The target is a bacterial polymerase beta nucleotidyltransferase domain-containing protein.

Target sequence: MIEKRFLKENKIDKEAKARLTEIITNYLLEREDIIFAYLHGSFMEDNGFRDIDIALFMKEPVEELKTESDLSCDLREKTGYPVEVRIINRASVAFQMAILRKGSVLLSRSEDMRTDFIEKVGRKYREYVHFRNIVMSV

Starting nanobody, numbered sequentially along the chain: EVQLVESGGGLVQPGRSLTLSCAASGFIVSPFEMGWYRQAPGKQRELVAAITLWSANYADSVKGRFTISRDNAKNSIYLQMNSLRPEDTALYYCAARLSLSSGFSYWGQGTQVTVSS

The predicted pose of the binder on its target:
Amino acid sequence: MIEKRFLKENKIDKEAKARLTEIITNYLLEREDIIFAYLHGSFMEDNGFRDIDIALFMKEPVEELKTESDLSCDLREKTGYPVEVRIINRASVAFQMAILRKGSVLLSRSEDMRTDFIEKVGRKYREYVHFRNIVMSV
Amino acid sequence: EVQLVESGGGLVQPGRSLTLSCAASGFIVSPFEMGWYRQAPGKQRELVAAITLWSANYADSVKGRFTISRDNAKNSIYLQMNSLRPEDTALYYCAARLSLSSGFSYWGQGTQVTVSS
Repeated sequence: MIEKRFLKENKIDKEAKARLTEIITNYLLEREDIIFAYLHGSFMEDNGFRDIDIALFMKEPVEELKTESDLSCDLREKTGYPVEVRIINRASVAFQMAILRKGSVLLSRSEDMRTDFIEKVGRKYREYVHFRNIVMSV
Repeated sequence: EVQLVESGGGLVQPGRSLTLSCAASGFIVSPFEMGWYRQAPGKQRELVAAITLWSANYADSVKGRFTISRDNAKNSIYLQMNSLRPEDTALYYCAARLSLSSGFSYWGQGTQVTVSS
């Protein structure tokens, strides 16, 4: 795993970003256990990026570290850029919300499950912010 | 599986506006290039506008008058057509490119736009 502080920033045009996005999406569509996926992070922005960030919601995530590592390695080979794959089923609510606010959906095998996830994260995030505000005020 | 359904065409007077819609099913539109093409009688089909997650492109003949957009919640793309001219009269098609190794390979049946007084 490459430390981000040593990664070279990459600058590519929007046509190249579109091509990479299609490559990533079609690769992820080969796995039936991925229920939905988001593109997020600095790749979404107009400036340079160090890696391509992918969030996955999986049907039954097992061996999460191995899955994340294997998919990141495969996608680096297919795109030519560092890729960071994260399974978000049990990620922190703050991280989940950041992906939903700033990311873009790449695929969905169940819009019902994606909608349920969005609603659940929204409710949990409001509770998280409320609780954190109470703790910080005392 | 993959379907593209256009709507919103009609007969309008020159200078007026019209919005075309294209609802997609069988895939999520956002990571792919989507486009609007048109074909006037006796002419070849031509690209009007295309959109990706990062950019939109337009034919010179429609720049400043037409706007392509995407609504991920409705899995749809739109073409806002302002300042319509008689030469915009055509059958308008929604199209999708799902593979980099091919051109636009999925097409709707088209919606007619007629601009005349």

All structures and outcomes here are computed predictions about the binding interface, not measurements.

## Variant 1: L100S

Per the model, L100S probably boosts affinity for the target. In the binder's CDR3, L100 lies against target R19, E22 and I23, whereas serine only grazes them. A small polar side chain may suit this largely charged patch better than a hydrophobic one. This variant replaces the start as the incumbent.

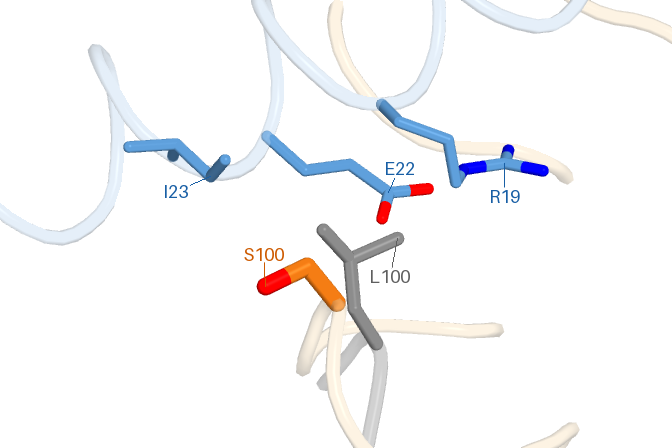
L100S beside target R19, E22 and I23, with the old side chain gray, the new one orange and target residues blue. Each close-up shows one of several predicted models, with close polar atoms joined by dashes; some don't hold up in repeat predictions, and the text doesn't count them.

## Variant 2: S30K and T52D

The variant carrying S30K and T52D is predicted to bind far less tightly than the incumbent. CDR1's S30 had hydrogen-bonded to the backbone of target V105, and CDR2's T52 had rested on target A18. The variant has no reliable pose. Either new charge could be hard to accommodate, but their effects cannot be separated, and both swaps are dropped.

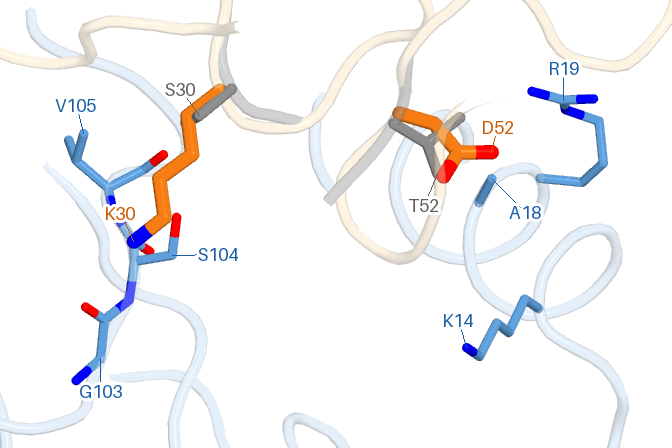
S30K and T52D laid onto the incumbent's pose, near target K14, A18, S104 and V105.

## Variant 3: T52N and S99G

With T52N and S99G, the binder is expected to lose affinity. N52 only brushes target A18, where threonine had packed. In CDR3, S99 lightly touches target E22 and N26, and glycine retains just the N26 contact. Binder W54 gains a hydrogen bond to target T21, but binder F32 comes off target E22. The lost packing may outweigh the new bond, and neither swap is kept.

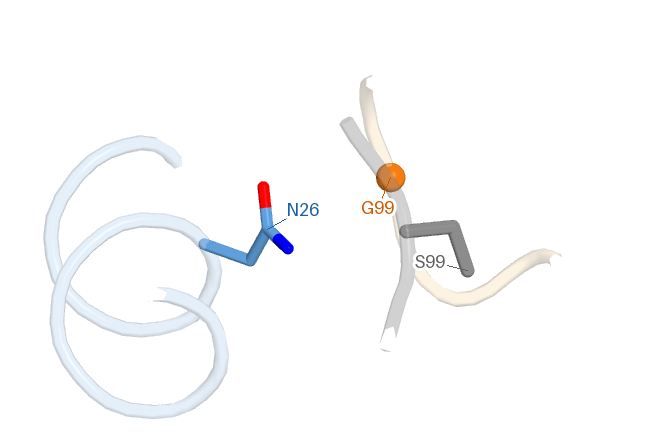
S99G beside target N26.

## Variant 4: I28T and W54F

Following I28T and W54F, predicted binding is far worse than the incumbent's. CDR1's I28 spans target V105 through S108, while threonine reaches only L106. CDR2's W54 sits against target K14, K17, A18, L39 and F43, and phenylalanine keeps all but L39. Binder S30 adds packing on target V105, yet both swaps shed nonpolar contact, so either could be responsible. The incumbent stands.

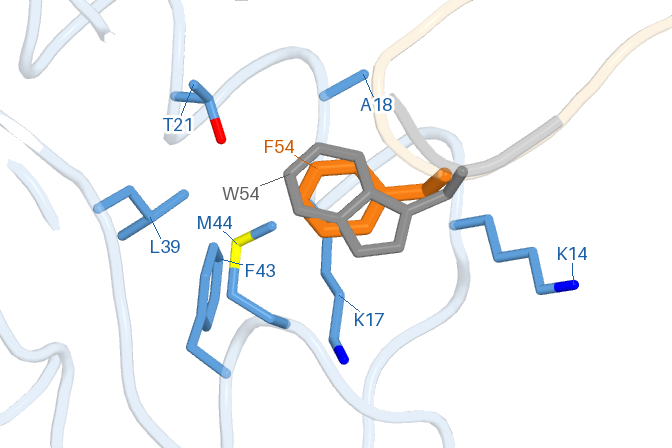
W54F among target K14, K17, A18, L39 and F43.

## Variant 5: F32Q and R97Y

There is reason to expect that F32Q with R97Y makes binding much weaker. In the incumbent, CDR1's F32 packs against target E22 and T25. CDR3's R97 forms a salt bridge with target E22, although it also lies against the like-charged R19. The variant cannot be placed with confidence, plausibly because it gives up both the F32 packing and the salt bridge. It is set aside.

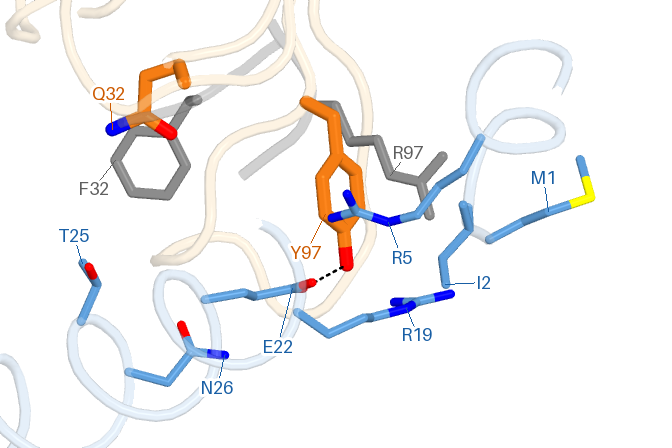
F32Q and R97Y near target R19, E22, T25 and N26.

## Variant 6: W54F and S101L

Per the model, W54F with S101L probably raises affinity. Binder F54 keeps tryptophan's contacts with target K14, K17, A18 and F43, and exchanges L39 for M44. CDR3 position 101 makes no lasting contact as either serine or leucine. Neither swap can be credited alone, but phenylalanine's acceptability here casts suspicion on I28T in variant 4. Both swaps join the incumbent.

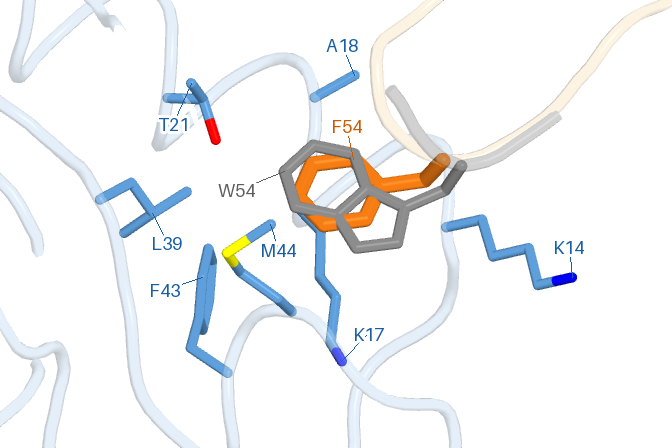
W54F with target K14, K17, A18, L39, F43 and M44.

## Variant 7: F32I

Taken alone, F32I gives a variant predicted to bind far less tightly than the incumbent. The binder's ring had covered target E22 and T25, whereas isoleucine finds no stable contact. The pose moves and binder I28 leaves target V105, L106 and L107, although binder S100 gains a hydrogen bond to target E22. Hydrophobicity alone seems insufficient here without the ring's reach and flat face. F32 stays.

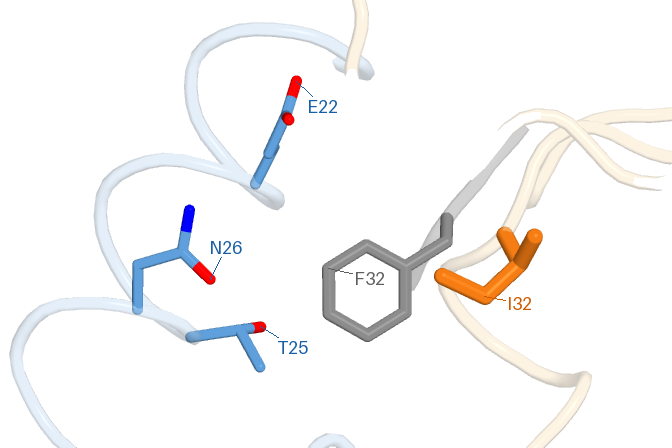
F32I beside target E22, T25 and N26.

## Variant 8: V29A

The V29A variant is expected to gain affinity. Valine at this CDR1 position has no consistent target contact, but alanine nestles against target L29 in a shifted pose. Binder I28 trades its packing on target V105 through L107 for a backbone-to-backbone hydrogen bond with S108. Binder S30 pairs likewise with target L106, and binder F32 reaches target A18. The smaller side chain may let the loop align with the target's strand. A29 is carried forward.

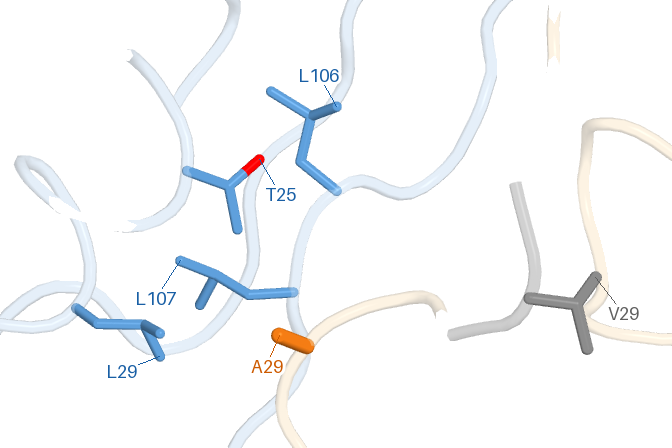
V29A with the old binder laid onto the new pose, near target T25, L29, L106 and L107.

## Variant 9: F54Y

Following F54Y, the target is predicted to be bound far worse than by the incumbent. Binder F54 fits against target K14, K17, A18 and F43, while the tyrosine variant yields no dependable pose. The added hydroxyl may lack room or a hydrogen-bonding partner there. F54 is retained.

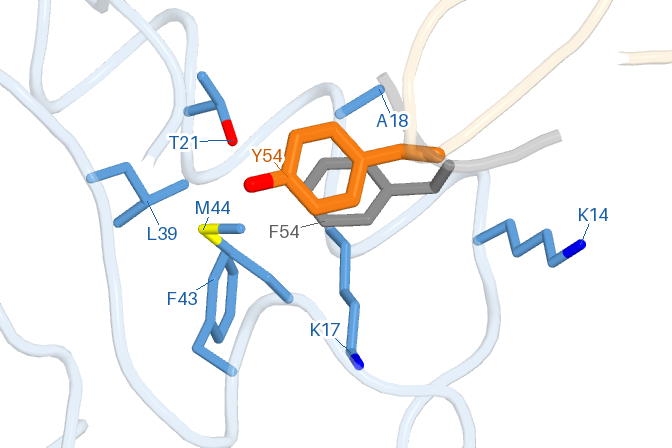
F54Y among target K14, K17, A18, F43 and M44.

## Variant 10: F27L

There is reason to expect that F27L makes binding neither much stronger nor much weaker. Both side chains at this CDR1 position merely skim target S108, which suggests that the ring contributes little to the interface. The incumbent keeps F27.

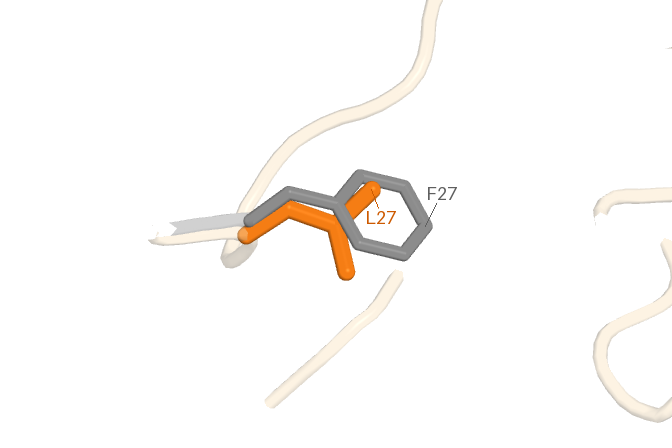
F27L, with no target residue near enough to draw.

## Variant 11: A29L and L98Y

Per the model, A29L with L98Y probably lowers affinity sharply. Binder A29 had packed against target L29, while CDR3's L98 had only grazed target E22. No trustworthy pose emerges for the variant. Crowding at binder position 29 would fit alanine's advantage over valine, but L98Y may also contribute. Both swaps are discarded.

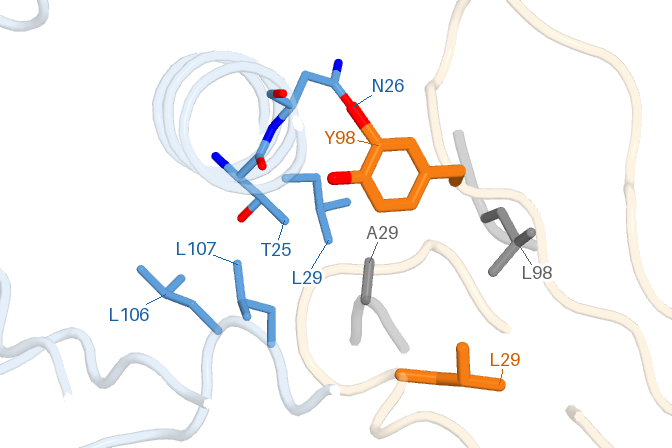
A29L and L98Y near target T25, N26, L29, L106 and L107.

## Variant 12: I28N and T52V

Taken together, I28N and T52V are predicted to leave the binder far less tightly bound than the incumbent. By now binder I28 engages target S108 through its backbone, and binder T52 has only a glancing contact with target A18. These contacts do not explain so large a loss, and the variant's pose is too uncertain to help. Neither swap is adopted.

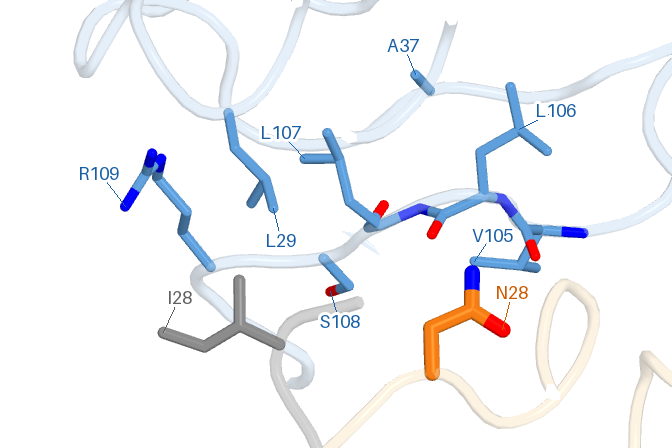
I28N laid onto the incumbent's pose, near target L29 and V105 through R109.

## Variant 13: F54L

The F54L variant is expected to lose much of its affinity. Phenylalanine's packing on target K14, K17, A18 and F43 gives way to a complex that cannot be reliably modelled. Leucine is also nonpolar, so the site probably favors a broad aromatic face, as tryptophan and phenylalanine provide without tyrosine's hydroxyl. The incumbent is unchanged.

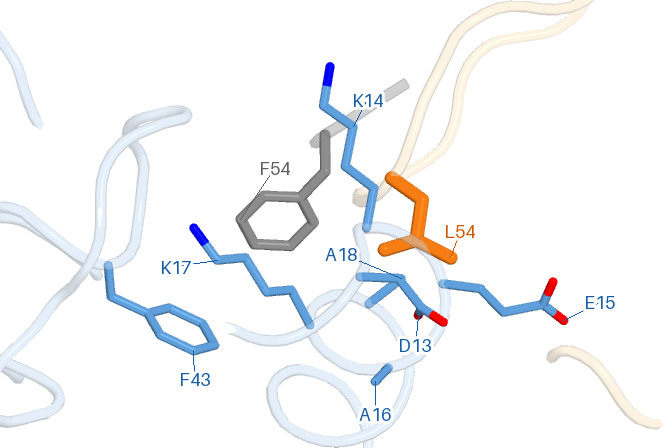
F54L laid onto the incumbent's pose, near target K14, K17, A18 and F43.

## Variant 14: S30V

Following S30V, modelled binding is about as good as the incumbent's. Valine gives up serine's hydrogen bond to the backbone of target V105, but packs against V105 and L106 and preserves the backbone pairing with L106. Binder F32 also picks up target R19. The new packing appears to offset the lost bond, and S30 remains.

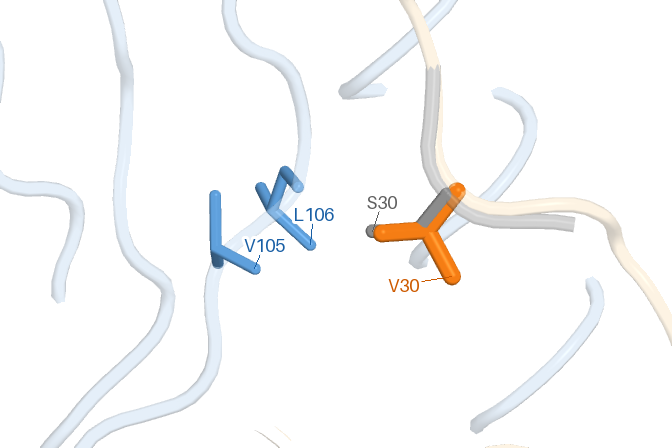
S30V beside target V105 and L106.

## Variant 15: A29S

There is reason to expect that A29S makes binding far weaker. Where alanine had rested on target L29, serine hydrogen-bonds to the backbone of target L100 in a displaced pose. The binder's framework residue A73 also loses its backbone hydrogen bond to target R114. A hydroxyl seems poorly suited to alanine's nonpolar seat, and the swap is rejected.

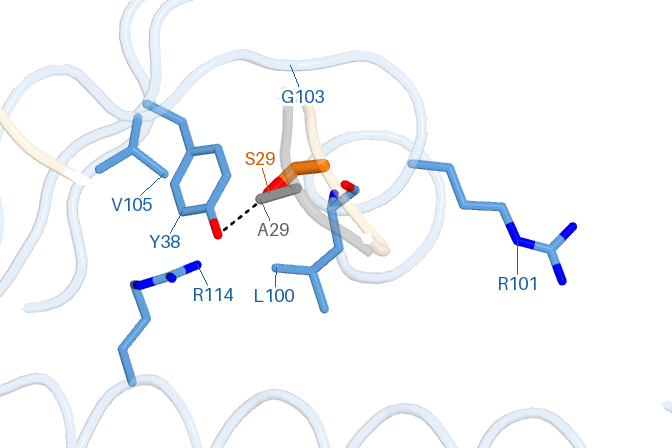
A29S with the old binder laid onto the new pose, near target L100, R101, V105 and R114.

## The final design and what the target favors

The best design is variant 8, which carries V29A, W54F, L100S and S101L. It is predicted to bind far better than the start, with a confidently modelled interface.

Final sequence: EVQLVESGGGLVQPGRSLTLSCAASGFIASPFEMGWYRQAPGKQRELVAAITLFSANYADSVKGRFTISRDNAKNSIYLQMNSLRPEDTALYYCAARLSSLSGFSYWGQGTQVTVSS

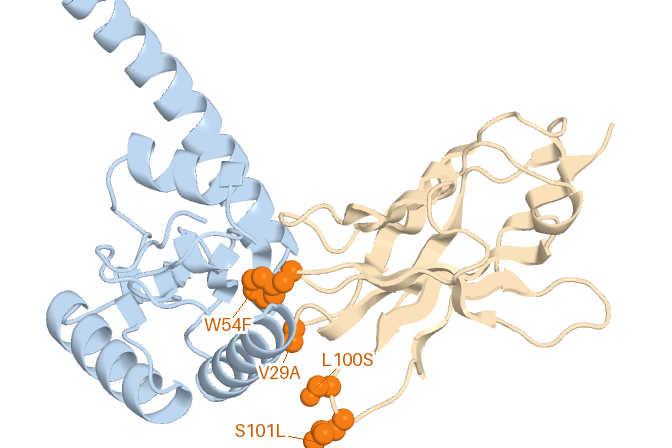
The whole final complex, with the target pale blue, the binder pale orange and side chains that differ from the start as orange spheres.

The predictions favor a CDR1 that pairs with the target's strand, backbone to backbone: binder I28 with target S108, and binder S30 with target L106. The framework extends this contact, with N72 bonding to target V105 and A73 to target R114. In CDR2, L53 rests on target S104 and S55 on target K14.

The clearest side-chain preferences are a small nonpolar alanine at binder position 29, against target L29, and phenylalanines at 32 and 54. F32 covers target A18 and E22, while F54 lies among target K14, K17, A18 and F43. In CDR3, serine is favored over leucine at 100, and both S99 and S100 end up hydrogen-bonded to target E22. Leucine at binder position 27 and valine at 30 are tolerated.

The predictions argue against serine or extra bulk at 29, aliphatic replacements at 32 or 54, and tyrosine at 54. They also suggest keeping binder I28, T52 and R97, though less firmly, because those positions change only alongside other swaps.